The target is the anti-sigma factor antagonist from Succinatimonas.

Target sequence: MKITPENFEKYTILTVEGRVDATTAETFYTQTAEFLEKDNKPLLLDFSNLEYISSAGLRSVLKIAKNCQTKHLFFACFALQKPVADVFKFSGFNTIIKIFADKDSAIASLTC

Starting antibody Fv, numbered sequentially along each chain: VH: QVQLQESGPGLVKPSETLSLTCTVSGYSSDDLAWWNWIRQPFGKGLEWMGYILQEEITKFNPSLKNRVTISRDTSKNQFSLKLSSVTAADTAVYYCARRDIETLEDYWGQGTTVTVSS VL: DIQMTQSPSSLSASVGDRVTITCRASQDIDGLLNWYQQKPGKAPKLLIYYTDNLQSGVPSRFSGSGSGTDYTFTISSLQPEDIATYFCQQVYSLPFTFGGGTKLEIK

Folding the sequences together gives this model.
């Protein structure tokens, strides 16, 4: 599991690669939380290279979402591969997490 | 395994606040789950009122016009419903329900009848 | 809100009959539809989640199918203990909405 940050003036994109499972979910959360604390900007997660997410990974996404909510910061995920999109769908996470088809759609939502 | 029980007053006066508690057992505190309130007027259909998620993220049915509050007390294994400014239209059987996000197991309480009447 | 139109509203059938109940959503719900059984004086019980997955302990005579906006619940051979009201529920978008129910009786 690898996280690559791109820090823009008005938002941050974190590209998440590989797997977020029981062995990596804590690292995913702590690294993401550090970026939120440092930058304090809207956060977008690029899931285009995310191959798998477990229930432990979904819990980490919830913690990130709550951190953003507490800070009044926009939070969204985008470009989910079908296996990961199905996990969000069947878990009901699509009702609480903003999900966009691509980067451009996610960025456009920041100006609304 | 998971057991839910609703409790609270069965009679509430118009314009007052309806307050119910759901006591839950048989789950692990590590489990991620949807904690729901649903109601059913007698002889009628079911209405989802709202949920709370483990990190205190809440969502409510907009049809209830912001009259609903759902909160959770993890130290007591309880979550609660408050519905403000009640009318006779709020007379119903009220259910609490828990759905595990990973296993998708879905358990409901037995329901408690609340009558709104002078 | 997504409206769920359930039909029929009531149904009378004989033991051993094949029973079919339908739900139509006002928009595509991508298979996120549940079926509940509610016996008189009892809480609803989840039978089928996400179109066609049986909840643990549910008899195999119960099944579900469908996609998009159109969903079907089937009892392959009706039993006396299946007297209940059946509800569909979409869990695609908030607020989660239920169908109006189908009251099933034995002739």
């Amino acid at each position: 599991m690898k996280i690559t940050p791109e820090n823009f003036e008005k938002y941050t994109i974190l590209t998440v690669e590989g797997r977020v499972d029981a062995t990596t979910a804590e690292t995913f959360y702590t690294q993401t939380a550090e970026f939120l604390e440092k930058d304090n900007k809207p956060l977008l997660l690029d899931f285009s290279n995310l191959e798998y997410i477990s229930s432990a990974g979904l819990r980490s996404v919830l913690k990130i979402a709550k951190n953003c909510q507490t800070k009044h910061l926009f939070f969204a995920c985008f470009a989910l591969q079908k296996p990961v999109a199905d996990v969000f769908k069947f878990s009901g996470f699509n009702t609480i997490i903003k999900i966009f088809a691509d980067k451009d759609s996610a960025i456009a939502s920041l100006t609304c | 395994q998971v057991q839910l029980q609703e409790s609270g007053p069965g009679l509430v006066k118009p314009s007052e606040t309806l307050s119910l508690t759901c006591t839950v057992s048989g789950y692990s505190s590590d489990d991620l789950a949807w904690w729901n309130w649903i109601r059913q007027p007698f002889g009628k259909g079911l209405e989802w009122m709202g949920y709370i998620l483990q990190e205190e993220i809440t969502k409510f049915n907009p049809s209830l016009k912001n009259r609903v509050t759902i909160s959770r007390d993890t130290s007591k294994n309880q979550f609660s419903l408050k519905l403000s400014s009640v009318t006779a239209a709020d007379t119903a059987v009220y259910y609490c329900a828990r759905r595990d996000i990973e296993t998708l197991e879905d358990y409901w309480g037995q329901g408690t009848t609340v009558t709104v009447s002078s | 809100d997504i409206q769920m139109t359930q039909s029929p509203s009531s149904l009378s059938a004989s033991v051993g009959d094949r029973v079919t109940i339908t739900c139509r959503a006002s928009q595509d719900i991508d298979g996120l539809l549940n079926w509940y059984q509610q016996k008189p004086g009892k809480a609803p019980k989840l039978l089928i989640y996400y179109t066609d997955n049986l909840q643990s302990g549910v008899p195999s005579r119960f099944s579900g199918s469908g996609s998009g906006t159109d969903y079907t619940f089937t009892i392959s051979s009706l039993q006396p203990e299946d007297i209940a009201t059946y509800f569909c529920q979409q869990v695609y978008s908030l607020p989660f909405t239920f169908g109006g129910g189908t009251k099933l009786e034995i002739k």

Every structure and outcome here is computed, so each verdict reflects a prediction about the interface and not a laboratory measurement.

## Design 1: heavy-chain Ile57→Leu

We begin in CDR-H2 with heavy-chain Ile57→Leu, where the isoleucine rests against target Leu62. Predicted affinity holds steady. Leucine keeps that contact and also reaches target Ile96, so this greasy patch seems to accept either shape. The starting design remains the running best.

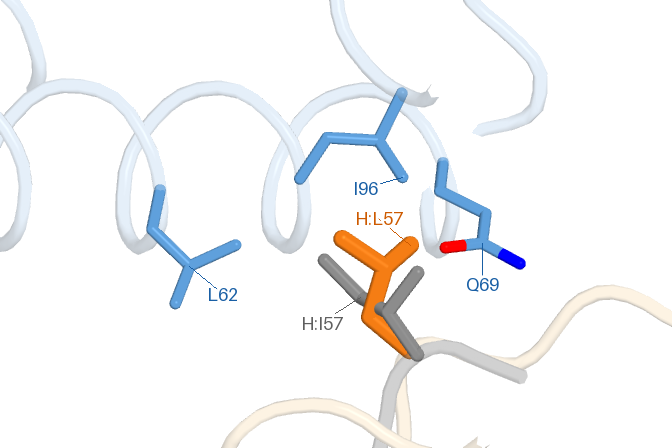
Heavy-chain Ile57→Leu near target Leu62, Gln69 and Ile96, with the old side chain gray, the new one orange and target residues blue. In every panel, a dashed line is a polar contact in that particular model; the text follows the consensus of the predictions, so the two can differ.

## Design 2: heavy-chain Leu53→Arg

Heavy-chain Leu53 also leans on target Leu62. With Leu53→Arg, predicted affinity is essentially unchanged. Arginine hydrogen-bonds to the backbone of target Ser91 and Gly92 and lies against Phe93 and Ile96. But it leaves Leu62, and heavy-chain Trp34 and Ile101 give up some hydrophobic packing, so gains and losses may cancel. We keep leucine.

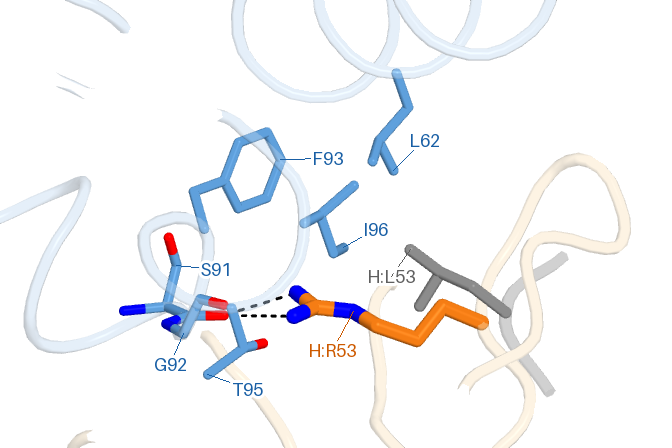
Heavy-chain Leu53→Arg, with target Leu62, Ser91, Gly92, Phe93, Thr95 and Ile96.

## Design 3: heavy-chain Trp34→Phe

Now to CDR-H1 and heavy-chain Trp34→Phe. The tryptophan covers target Gly92 and Ile96 and donates a hydrogen bond to the backbone of Ser91.

Predicted affinity rises sharply, and this becomes the running best. Phenylalanine cannot make that hydrogen bond, but it still covers Gly92 and Ile96. Meanwhile, heavy-chain Leu53 and Ile57 both reach target Ile96, and Ile57 also meets target Lys66. The smaller ring probably lets its neighbours settle onto the target, which would be worth more than the lost bond.

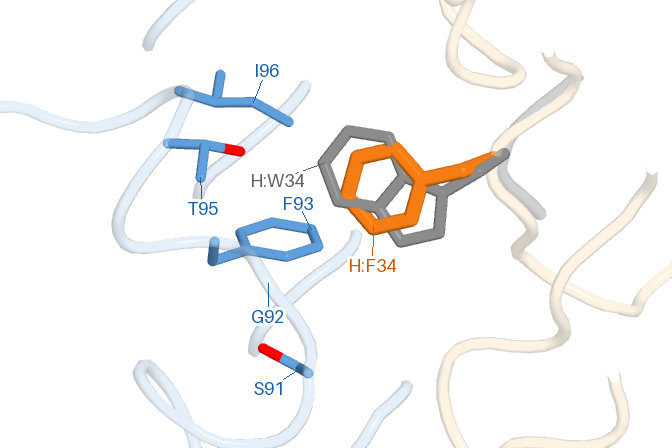
Heavy-chain Trp34→Phe, with target Ser91, Gly92, Phe93, Thr95 and Ile96.

## Design 4: heavy-chain Asp31→Ser

With Phe34 in place, we look at heavy-chain Asp31→Ser. The aspartate only grazes target Arg59. Predicted affinity falls. Serine grazes the same arginine, so the contacts don't explain the result. Perhaps the negative charge helps from a distance.

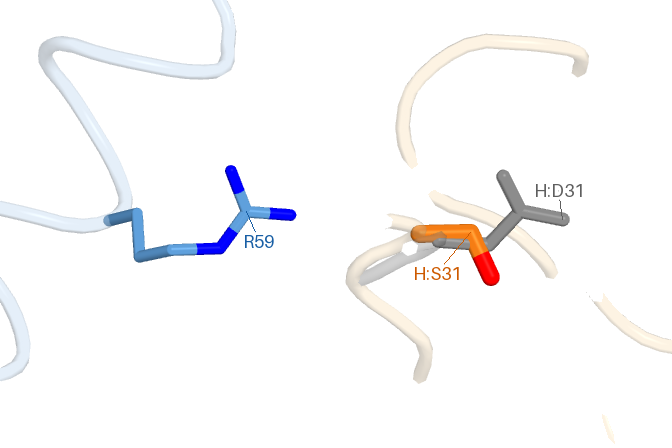
Heavy-chain Asp31→Ser beside target Arg59.

## Design 5: heavy-chain Glu55→Arg

In the running best, heavy-chain Glu55 lies against target Leu62. The substitution Glu55→Arg reverses its charge, and predicted affinity drops. Arginine finds no stable contact, and heavy-chain Ile57 comes away from target Lys66. This target helix carries Arg59, Lys63 and Lys66, so it plausibly repels another positive charge.

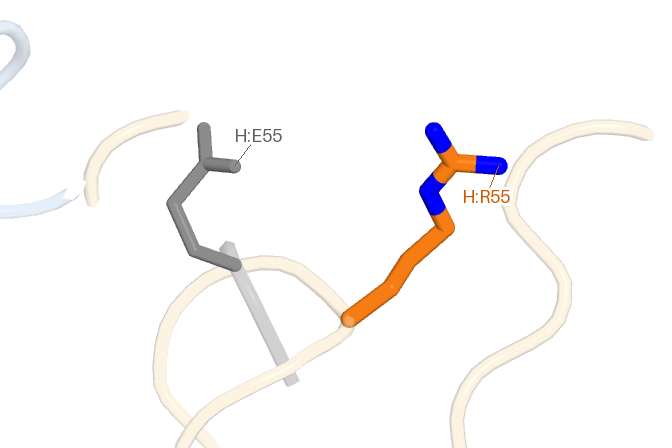
Heavy-chain Glu55→Arg, with the old binder laid onto the new pose and no target residue close enough to be drawn.

## Design 6: heavy-chain Glu56→Thr

Next door is heavy-chain Glu56→Thr. The glutamate forms a salt bridge with target Lys66 in the starting design, but only brushes it in the running best. We see a fall in predicted affinity. Threonine does press against Lys66, and heavy-chain Gln54 reaches target Leu62, but heavy-chain Ile57 loses its hold on the lysine. The added packing may not make up for removing an acid near a basic surface.

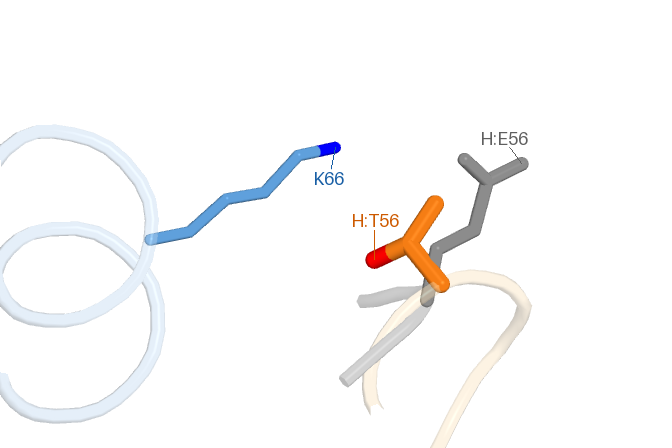
Heavy-chain Glu56→Thr beside target Lys66.

## Design 7: heavy-chain Phe34→Ser

We return to the ring over target Gly92 and Ile96, with heavy-chain Phe34→Ser. Predicted affinity falls steeply. Serine makes no lasting contact, and the hydrogen bond from heavy-chain Tyr51 to target Thr95 disappears too. Glycine has no side chain, so it leaves room for a flat ring to lie close. Tryptophan may crowd that space, while serine probably leaves it empty.

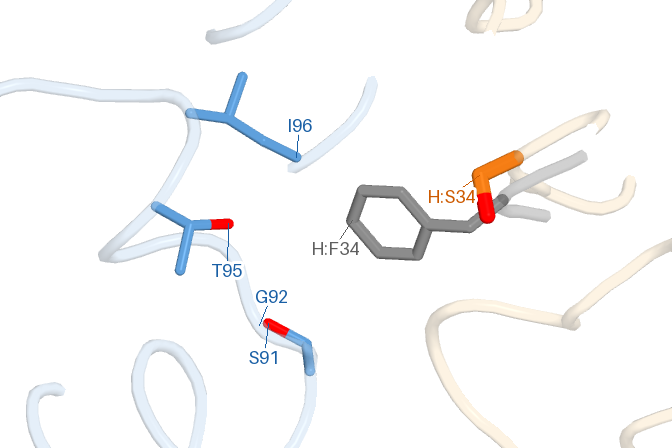
Heavy-chain Phe34→Ser, with target Ser91, Gly92, Thr95 and Ile96.

## Design 8: light-chain Tyr50→Gln

Over in CDR-L2, light-chain Tyr50 sits against target Phe90 and hydrogen-bonds to its backbone. Tyr50→Gln brings a large fall in predicted affinity. Glutamine still touches Phe90, but the hydrogen bond is gone. So are the backbone hydrogen bond between light-chain Asp30 and target Lys89, and the contact of heavy-chain Ile57 with target Lys66. Tyrosine's rigid ring likely does double duty, packing while it holds the hydroxyl in position.

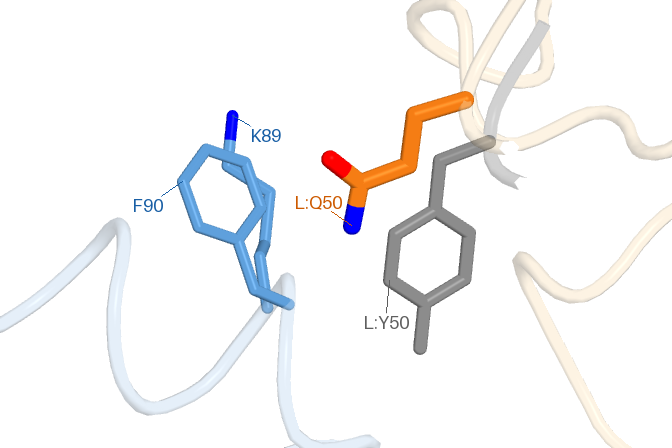
Light-chain Tyr50→Gln, with target Lys89 and Phe90.

## Design 9: light-chain Leu94→Met

In CDR-L3 we have light-chain Leu94→Met, at a residue that rests on target Thr95. Here predicted affinity goes down. Methionine touches the same threonine, and the only contact lost is elsewhere, between heavy-chain Ile57 and target Lys66. The cause is unclear, though the more flexible side chain may cost more to hold still.

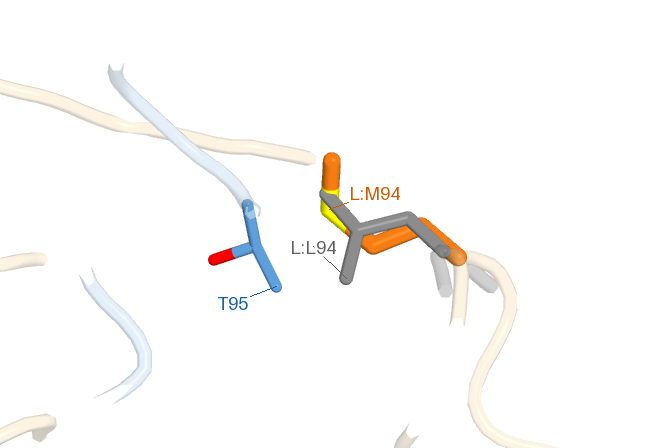
Light-chain Leu94→Met beside target Thr95.

## Design 10: heavy-chain Leu32→Asp

Back in CDR-H1, heavy-chain Leu32 nestles against target Arg59 and Phe93. With Leu32→Asp, predicted affinity falls a long way. Aspartate gains a salt bridge to Arg59, but leucine's packing is lost. Heavy-chain Asp30 also loses its backbone hydrogen bond to Arg59, and heavy-chain Leu53 leaves Phe93. The salt bridge seems a poor trade for that close fit.

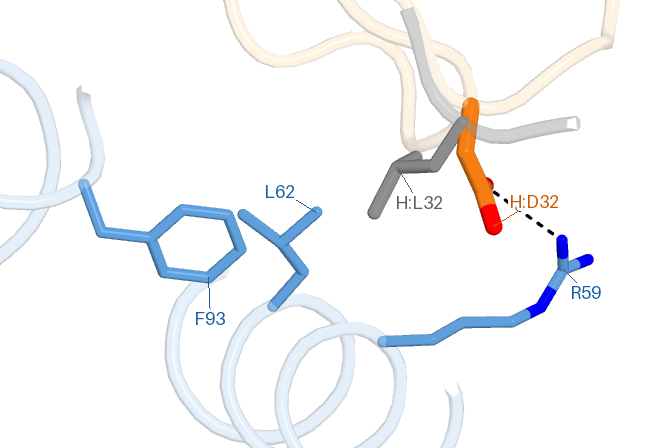
Heavy-chain Leu32→Asp, with target Arg59, Leu62 and Phe93.

## Design 11: heavy-chain Leu32→Glu

Take the same leucine, against target Arg59 and Phe93, and make the substitution heavy-chain Leu32→Glu. Predicted affinity stays about level with the running best. Glutamate lies along target Arg59 and Leu62, and heavy-chain Asp30 keeps its hydrogen bond. Heavy-chain Tyr51 trades packing on target Ile96 for a hydrogen bond to the Thr95 backbone, and heavy-chain Leu53 again leaves Phe93.

So charge alone is unlikely to explain the aspartate result. Glutamate's extra methylene probably lets it pack while holding its charge farther out. Leucine stays.

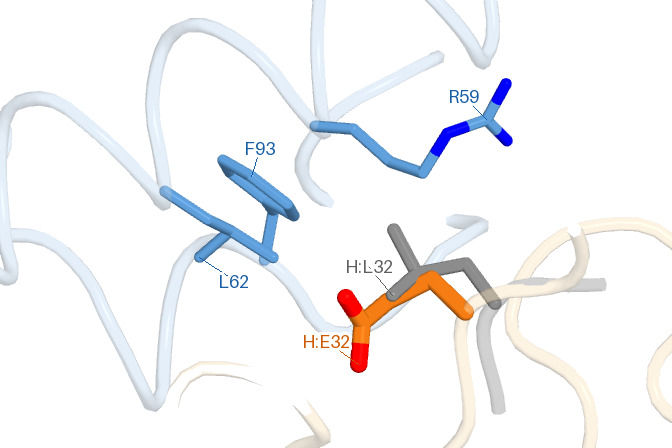
Heavy-chain Leu32→Glu, with target Arg59, Leu62 and Phe93.

## Design 12: light-chain Asp30→Asn

Light-chain Asp30, in CDR-L1, engages target Lys89 through a salt bridge, a backbone hydrogen bond and packing. Asp30→Asn keeps the shape and removes the charge. The fall in predicted affinity is large. Asparagine hardly reaches the lysine, which suggests that the charge holds this whole arrangement together.

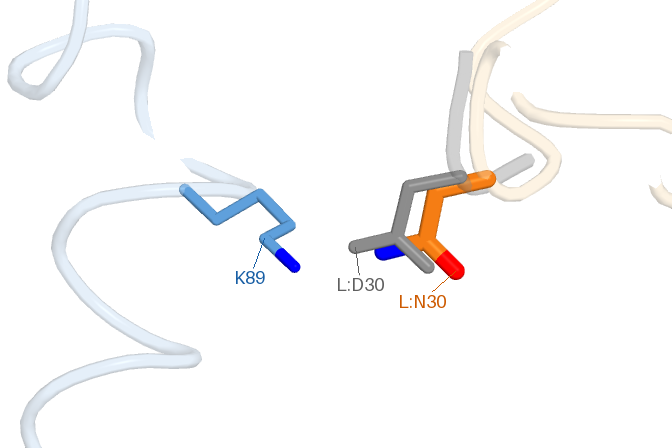
Light-chain Asp30→Asn beside target Lys89.

## Design 13: light-chain Asp30→Ala

Light-chain Asp30→Ala trims that same partner of target Lys89 to a methyl group. Predicted affinity drops sharply. Alanine makes only a glancing contact, and a new one between heavy-chain Gln54 and target Leu62 does not compensate. Both neutral replacements point to the carboxylate as the likely requirement.

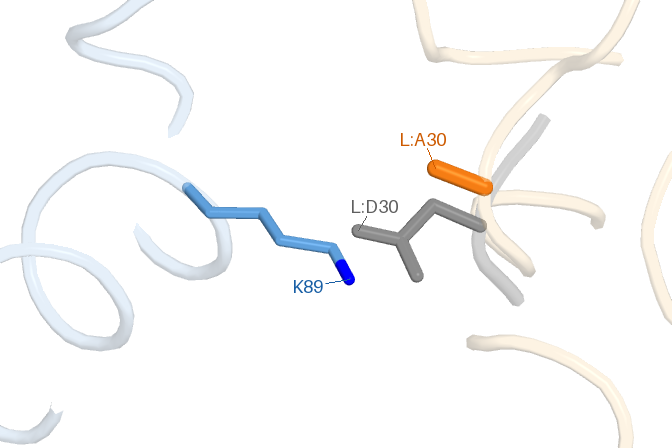
Light-chain Asp30→Ala beside target Lys89.

## Design 14: heavy-chain Lys59→Arg

Heavy-chain Lys59, in CDR-H2, just skims target Thr95 and Ile96. Lys59→Arg leaves predicted affinity about where it is. Arginine lies against Ile96 and hydrogen-bonds to its backbone, but at what looks like the rim of the interface, water may offer similar bonds. The running best keeps its lysine.

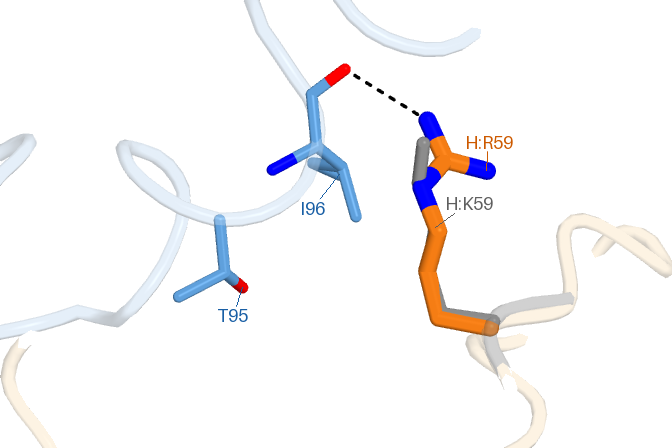
Heavy-chain Lys59→Arg, with target Thr95 and Ile96.

## Design 15: heavy-chain Glu55→Phe

We revisit the glutamate resting on target Leu62, with heavy-chain Glu55→Phe. Predicted affinity rises, and this becomes the running best. The ring spreads across target Arg59, Leu62, Lys63 and Lys66, although heavy-chain Leu53 lets go of target Phe93 and heavy-chain Ile57 of target Ile96.

Why would a ring suit a basic helix? Lysine and arginine have long hydrocarbon stems, and together with Leu62 these offer a nonpolar surface. Phenylalanine can likely cover it without the repulsion that arginine would meet.

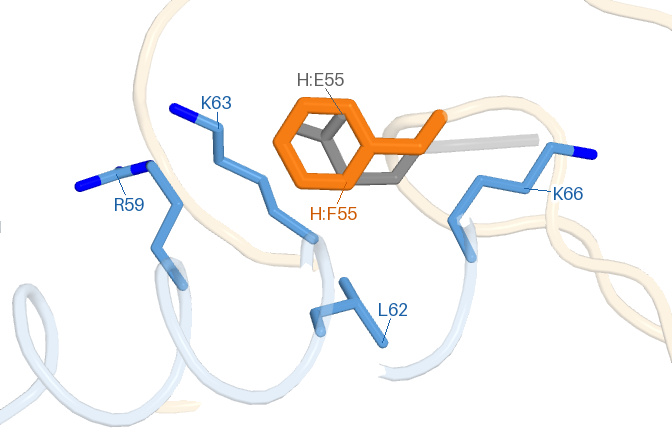
Heavy-chain Glu55→Phe, with target Arg59, Leu62, Lys63 and Lys66.

## What this target wants

The best design overall carries heavy-chain Trp34→Phe and Glu55→Phe. Its predicted affinity is far above that of the starting design, and its interface is modelled with confidence.

Final sequence: VH: QVQLQESGPGLVKPSETLSLTCTVSGYSSDDLAFWNWIRQPFGKGLEWMGYILQFEITKFNPSLKNRVTISRDTSKNQFSLKLSSVTAADTAVYYCARRDIETLEDYWGQGTTVTVSS VL: DIQMTQSPSSLSASVGDRVTITCRASQDIDGLLNWYQQKPGKAPKLLIYYTDNLQSGVPSRFSGSGSGTDYTFTISSLQPEDIATYFCQQVYSLPFTFGGGTKLEIK

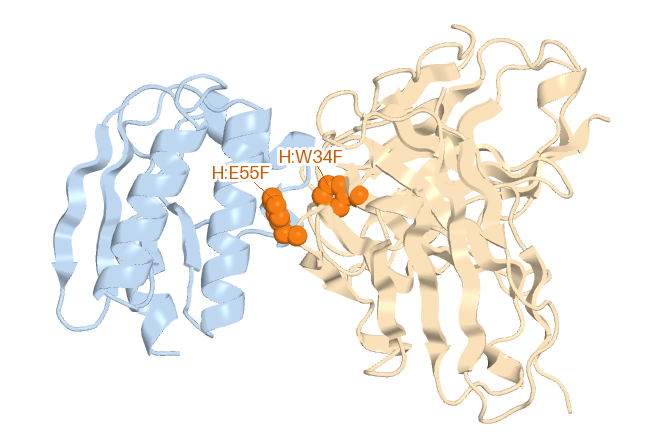
The whole final complex, with the target pale blue, the binder pale orange and the side chains that differ from the start as orange spheres.

The predictions favor phenylalanine at heavy-chain 34, over target Gly92 and Ile96, and at heavy-chain 55, across the helix around target Leu62. Heavy-chain 32 needs a side chain that can pack along target Arg59, such as leucine or glutamate. Heavy-chain 53 and 57 add hydrophobic packing and allow some variation, while acids are preferred at heavy-chain 31 and 56.

On the light chain, the predictions favor Asp30 opposite target Lys89, Tyr50 against target Phe90 and its backbone, and Leu94 on target Thr95. Heavy-chain Asp30, Tyr51 and Ile101 and light-chain Leu32 and Phe96 also contribute contacts, but their preferences remain untested.

They argue against tryptophan or serine at heavy-chain 34, a positive charge at heavy-chain 55, a short acid at heavy-chain 32 and a neutral residue at light-chain 30. Finally, avoid adding a hydrogen bond or salt bridge at the expense of close packing, since that trade brings no predicted gain here.